User: The target is a single-stranded DNA-binding protein from Gemmatimonadota: MSRCLNKATLIGYLGADPEIRTISSGARVAQFSVGTTRRWEGRDGTPREKTQWHRVLVWDTLPATFGLVEKYLRKGDRVYVEGEIDYRSYETDPGDTRWTTEIKASEVLGAGNAAERDGERPRSTGRQPQAPAQEQVPALPL
The starting nanobody is: QVQLVETGGGLVQPGGSLRLSCTASGFIDDDGIMTWYRQAPGKQRELVAVIFVRNDRANYTDSVRGRFTISRDNTKNMVYLQMNSLKPEDTAVYYCNVFDNSSWGQGTQVTVSS

Backbone model:
Amino acid sequence: MSRCLNKATLIGYLGADPEIRTISSGARVAQFSVGTTRRWEGRDGTPREKTQWHRVLVWDTLPATFGLVEKYLRKGDRVYVEGEIDYRSYETDPGDTRWTTEIKASEVLGAGNAAERDGERPRSTGRQPQAPAQEQVPALPL
Amino acid sequence: QVQLVETGGGLVQPGGSLRLSCTASGFIDDDGIMTWYRQAPGKQRELVAVIFVRNDRANYTDSVRGRFTISRDNTKNMVYLQMNSLKPEDTAVYYCNVFDNSSWGQGTQVTVSS
């Protein structure tokens, strides 16, 4: 079937600095999590919110995007991500299979894209970008 | 908090063009993201376009890519959406915002109808 669509779009905050890894084939991948927060009013009128974390992968087959992530993206940055959804499993212990959902990015945009002067200007004037709290997320095997 | 006022909507024939304007009042971070969304009757609000304040990099949802252009005027704290080659499925109330701002404007109605 050549007519499938697999697409995700995220706008959010990085939860930690991207992790760069080299796999056995020599390919390089950048991994990071994007936090998205949904806010609503509960049935009782109480403000509610939920933060979800999305694991994003950028492969060096997209060298401009990979370079942006490697050089400029840092914890707390606002980011736009577009990519495809991928489901992957791995084992933590014998018989203990875990599943993860990952976004294989095709586009990543941030405030420090290639048009910005490196090292001359801080990312935010007057304050850090506001990011929701995130638990430590270990690097997943590739 | 940032307050938004959207203008420029109207009734247009298929294939026509409109330019939406958004005035933002309040503080916008240097590394902020300004956005356009739309909401058709009975549907959820959906992202249309984004623009980064620092470098004017932009992106679009697939259904409008190549037809819509987001831009901004920092001296006036304004964001624009140029909409060309309009289709009936573009009919919606259009809203602008700044990422992570909790307040919304009234929106501006765009109706594409023969």
How does it sit on the target?

Model: All structures and outcomes here are computed, not measured. Numbering is sequential along each chain, not by an antibody scheme.

In CDR1, D29 and D31 form salt bridges with target R78. In CDR2, F52 lies against target R78 to Y80 and L109 to A111, while N55 hydrogen-bonds to the adjoining backbone. In CDR3, F99 covers target I11 to Y13, and D100 reaches target Y13 and R39.

User: Would the N59Y candidate bind better or worse than this starting template?

Model: Far worse, by prediction. N59 rests against target Y80 and L109, and with tyrosine no reliable pose emerges. The ring may be too bulky there.

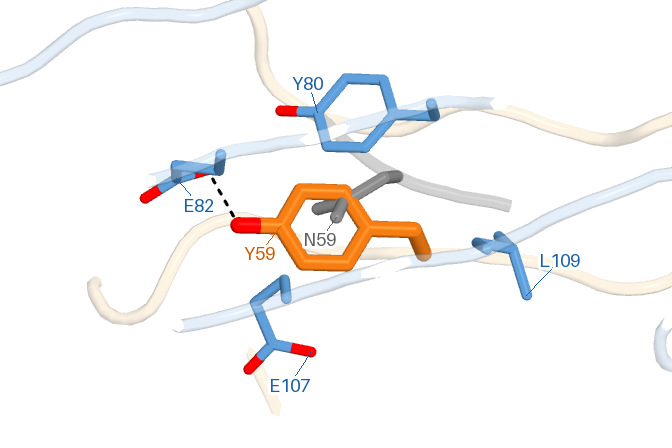
N59Y beside target Y80 and L109, with the old side chain gray, the new one orange and target residues blue. The close-ups each come from a single predicted structure, whose polar contacts are dashed; the text follows the consensus of the predictions, so the two can differ.

User: After I33V, how well does the nanobody bind?

Model: It is predicted to bind less well. I33 leans on target R78, whereas the valine candidate cannot be placed with confidence. Losing a methyl group may loosen that packing.

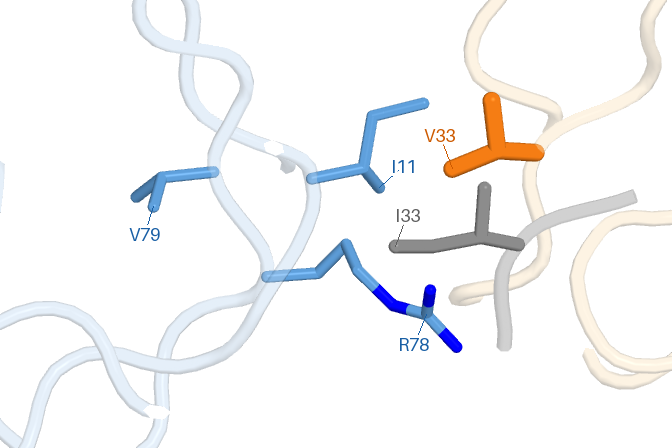
I33V with target I11, R78 and V79.

User: Comment on whether N55F favours or disfavours binding.

Model: It strongly disfavours predicted binding. N55 hydrogen-bonds to the backbone of target G110 and A111. A phenylalanine side chain cannot, which may explain why the pose becomes uncertain.

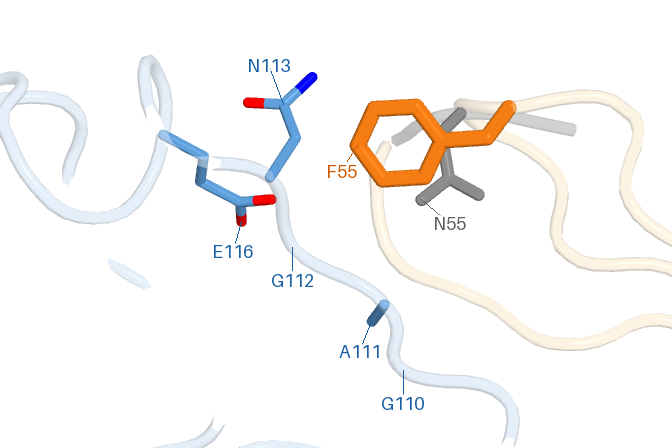
N55F beside target G110 to N113.

User: Is binding lost with R54N?

Model: No, predicted binding improves, and this becomes the template. Arginine only rests on target A111; asparagine keeps that contact and hydrogen-bonds to its backbone. Removing a positive charge near target R117, R121 and R123 may also help.

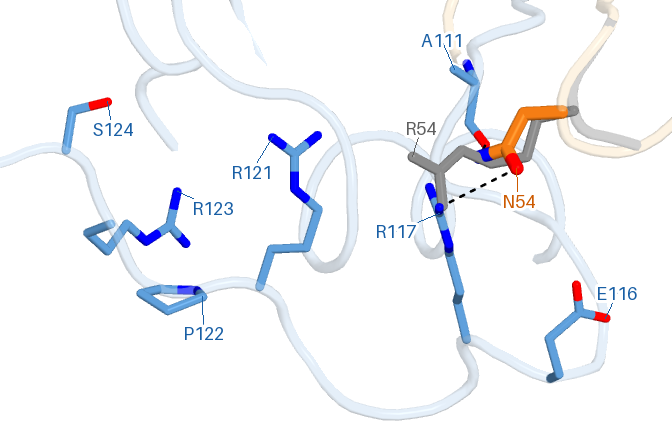
R54N with target A111, R117, R121 and R123.

User: Tell me whether G32S+N54G+A58S improves affinity.

Model: Yes, computed affinity improves, and all three are carried forward. Positions 32 and 58 still only graze target R78 and L109, respectively, and G54 gives up target A111. Binder D100 gains packing against target Y13, but D31 loses its salt bridge. These contacts do not explain the gain, and no substitution can be credited alone.

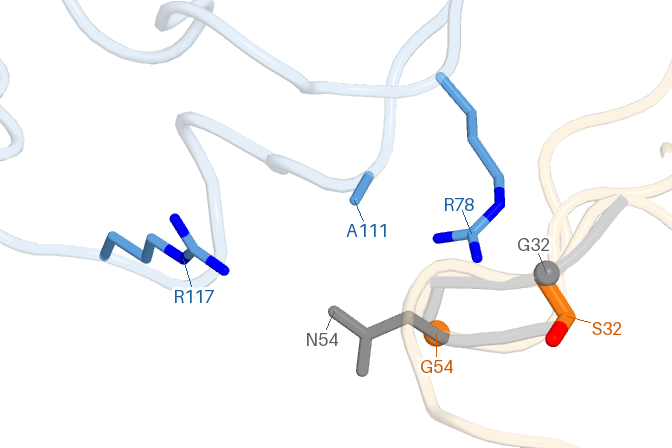
N54G and G32S with target R78, A111 and R117.

User: Would D29L+D31Y+F99W bind better or worse than the template?

Model: It is predicted to be far worse, with no dependable pose. Leucine cannot keep D29's salt bridge to target R78, and tryptophan may crowd the spot where F99 meets target I11, G12, Y13 and R78. D31 has only glancing contacts in this template. The three effects cannot be separated.

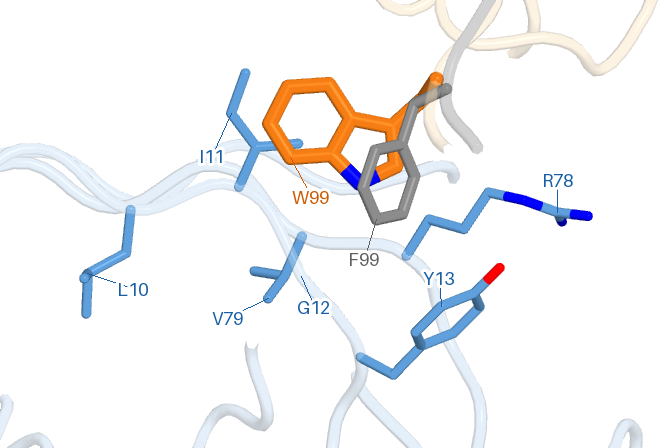
F99W, laid onto the template's pose, with target I11, G12, Y13 and R78.

User: How well does it bind after D100Y?

Model: Much less well, as modelled. D100 packs against and hydrogen-bonds to target Y13, and pairs with target R39. The candidate has no clear placement, suggesting that a small acid suits this site better than a neutral ring.

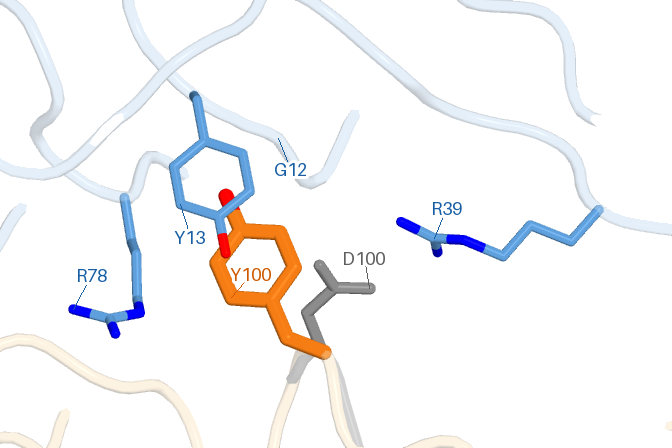
D100Y, laid onto the template's pose, with target Y13 and R39.

User: Does F52I favour or disfavour binding?

Model: It favours predicted binding and joins the template. F52 touches target V79, Y80, L109 and G110; isoleucine covers L109 to A111. Binder I33 now reaches target I11 and V79, and binder N59 hydrogen-bonds to target Y80. The smaller side chain plausibly lets its neighbours settle closer.

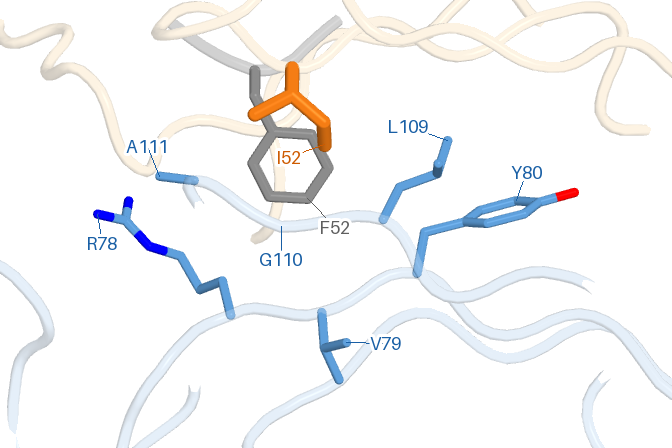
F52I between target R78 to Y80 and L109 to A111.

User: Is binding lost with S102E?

Model: No, it is predicted to stay about the same, and the template keeps S102. Neither side chain contacts the target steadily. Elsewhere, binder N55 gains a hydrogen bond to target N113, while binder I33 loses target I11.

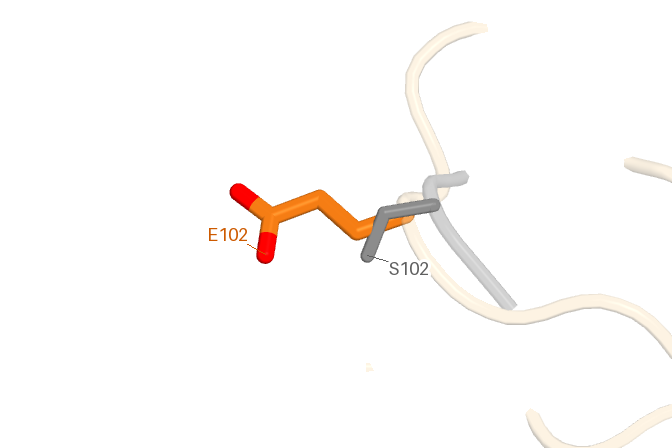
S102E, with no target residue near enough to draw.

User: Does F27Y+D30E+S32E improve affinity?

Model: No, expected affinity drops. E32 gains a salt bridge to target R78, which serine only brushes, but E30 loses D30's bridge and packing with target R117. Position 27 stays out of contact. Binder D100 also lets go of target Y13, so the losses seem to outweigh the new charge pair.

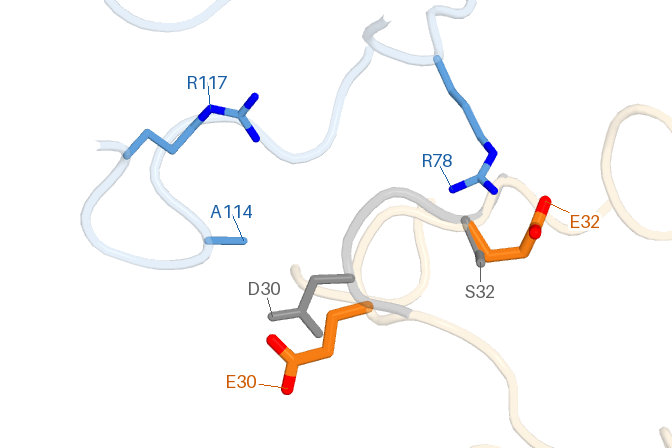
D30E and S32E with target R78 and R117.

User: Would F99Y bind better or worse than the template?

Model: Far worse, the prediction says. Tyrosine keeps target I11, G12 and R78 but loses Y13. Binder D100 parts from that residue too, and binder R57 leaves target L109. The added hydroxyl may not fit, shifting CDR3.

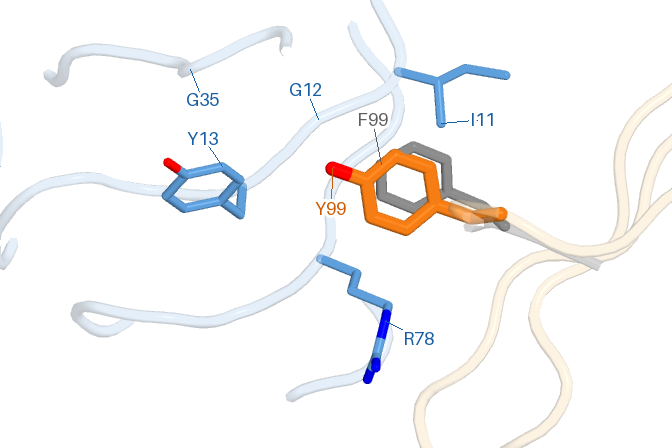
F99Y with target I11, G12, Y13 and R78.

User: After I52F+G54R+R57I, how well does it bind?

Model: Predicted binding is much weaker, and the pose is unresolved. In the template, I52 and R57 both touch target L109, and G54 skims target R117. Restoring two residues whose replacement helped earlier probably contributes, but the effect of R57I alone is unknown.

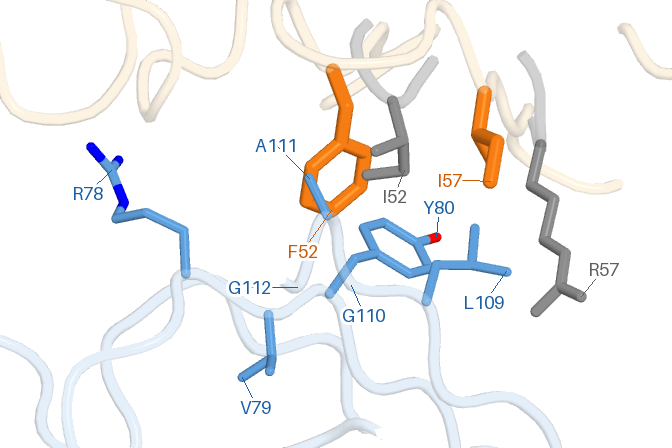
I52F and R57I with target Y80 and L109 to G112.

User: Comment on whether D29L+N55Y+N59L favours or disfavours binding.

Model: It heavily disfavours modelled binding, leaving no trustworthy pose. D29 pairs with target R78, N55 bonds to the target's G110 backbone, and N59 bonds to target Y80 and E82. More hydrophobic side chains presumably cannot replace these polar links, though the blame cannot be divided.

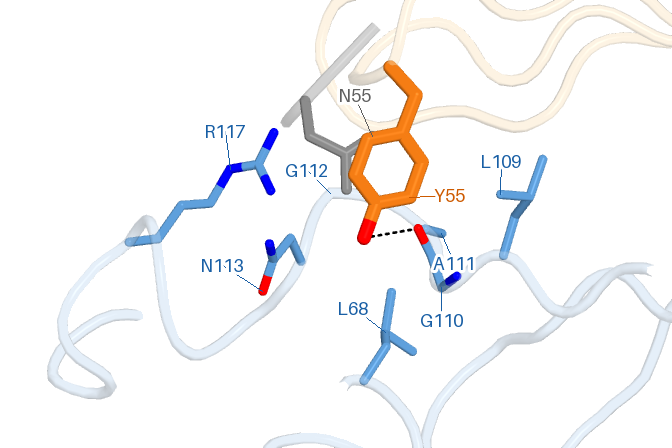
N55Y beside target L109 to N113.

User: Is binding lost with N59F?

Model: Yes, predicted binding declines sharply, and no convincing pose remains. Phenylalanine cannot make N59's hydrogen bonds to target Y80 and E82. Together with N59Y, this suggests that an aromatic ring fits poorly here.

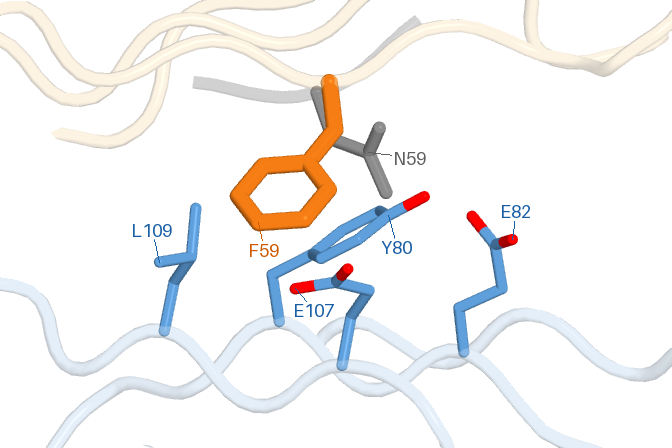
N59F with target Y80, E82, E107 and L109.

User: Tell me whether I52F+S58A+S102P improves affinity.

Model: No, computed affinity falls steeply. F52 adds contacts with target V79 and Y80, but binder I33 loses target I11 and V79, and binder N59 loses target E82. Position 58 still hardly meets the target, and 102 stays clear. This fits the idea that the ring holds its neighbours away, although the other substitutions may alter the binder's shape.

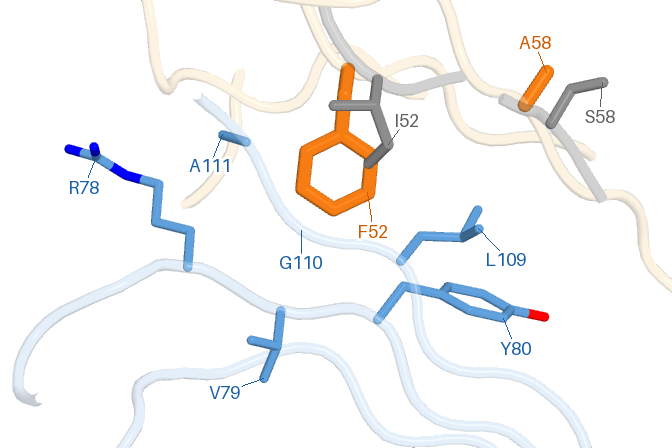
I52F and S58A with target V79, Y80 and L109.

User: Would D29Q+D31W+N59R bind better or worse than the template?

Model: Worse, by prediction. Q29 trades a salt bridge with target R78 for a hydrogen bond. W31 lies along target A111 to N113 but gives up bridges to R78 and R121. R59 pairs with target E107 and touches Y80 and L109, without asparagine's hydrogen bonds. Binder I52 and N55 also lose target G110. The new contacts apparently do not repay these losses.

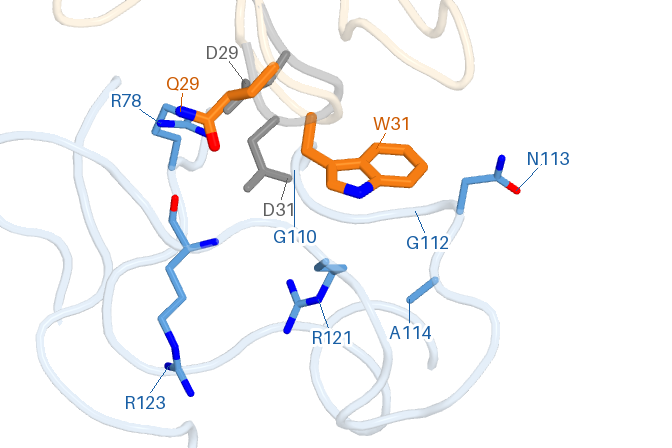
D31W and D29Q with target R78, G112, N113 and R121.

User: Which design is best overall?

Model: The one carrying G32S+F52I+R54G+A58S: QVQLVETGGGLVQPGGSLRLSCTASGFIDDDSIMTWYRQAPGKQRELVAVIIVGNDRSNYTDSVRGRFTISRDNTKNMVYLQMNSLKPEDTAVYYCNVFDNSSWGQGTQVTVSS
It is predicted to bind far better than the start, with moderate confidence in its interface.

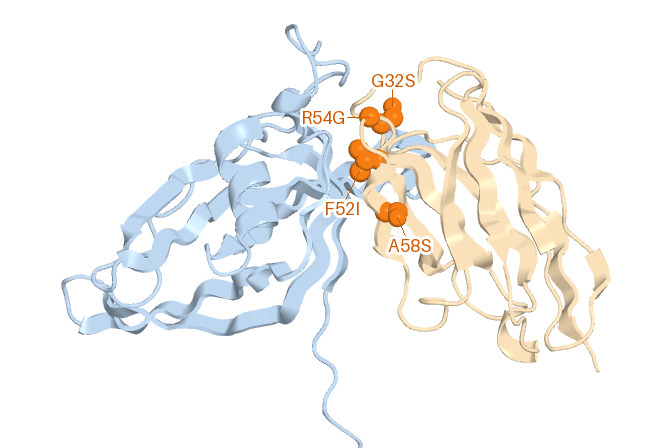
The final complex, with the target pale blue, the binder pale orange and side chains that differ from the start as orange spheres.

User: What does this target want from a binder?

Model: The predictions favour a closely fitted hydrophobic centre: I33 against target I11, R78 and V79, I52 against target L109 to A111, and F99 over target I11 to Y13. Even modest departures, such as valine at 33, phenylalanine at 52 or tyrosine at 99, fare worse.

Around that centre they favour short polar side chains: N55 for the target's G110 backbone, N59 for target Y80 and E82, and D100 for target Y13. Aspartates at binder positions 29 to 31 complement target R78, R117 and R121, though the evidence for them comes only from combined substitutions. Position 54 does better small and neutral, and 102 tolerates glutamate. The predictions argue against arginine at 54 and against aromatic rings at 55, 59 or 100.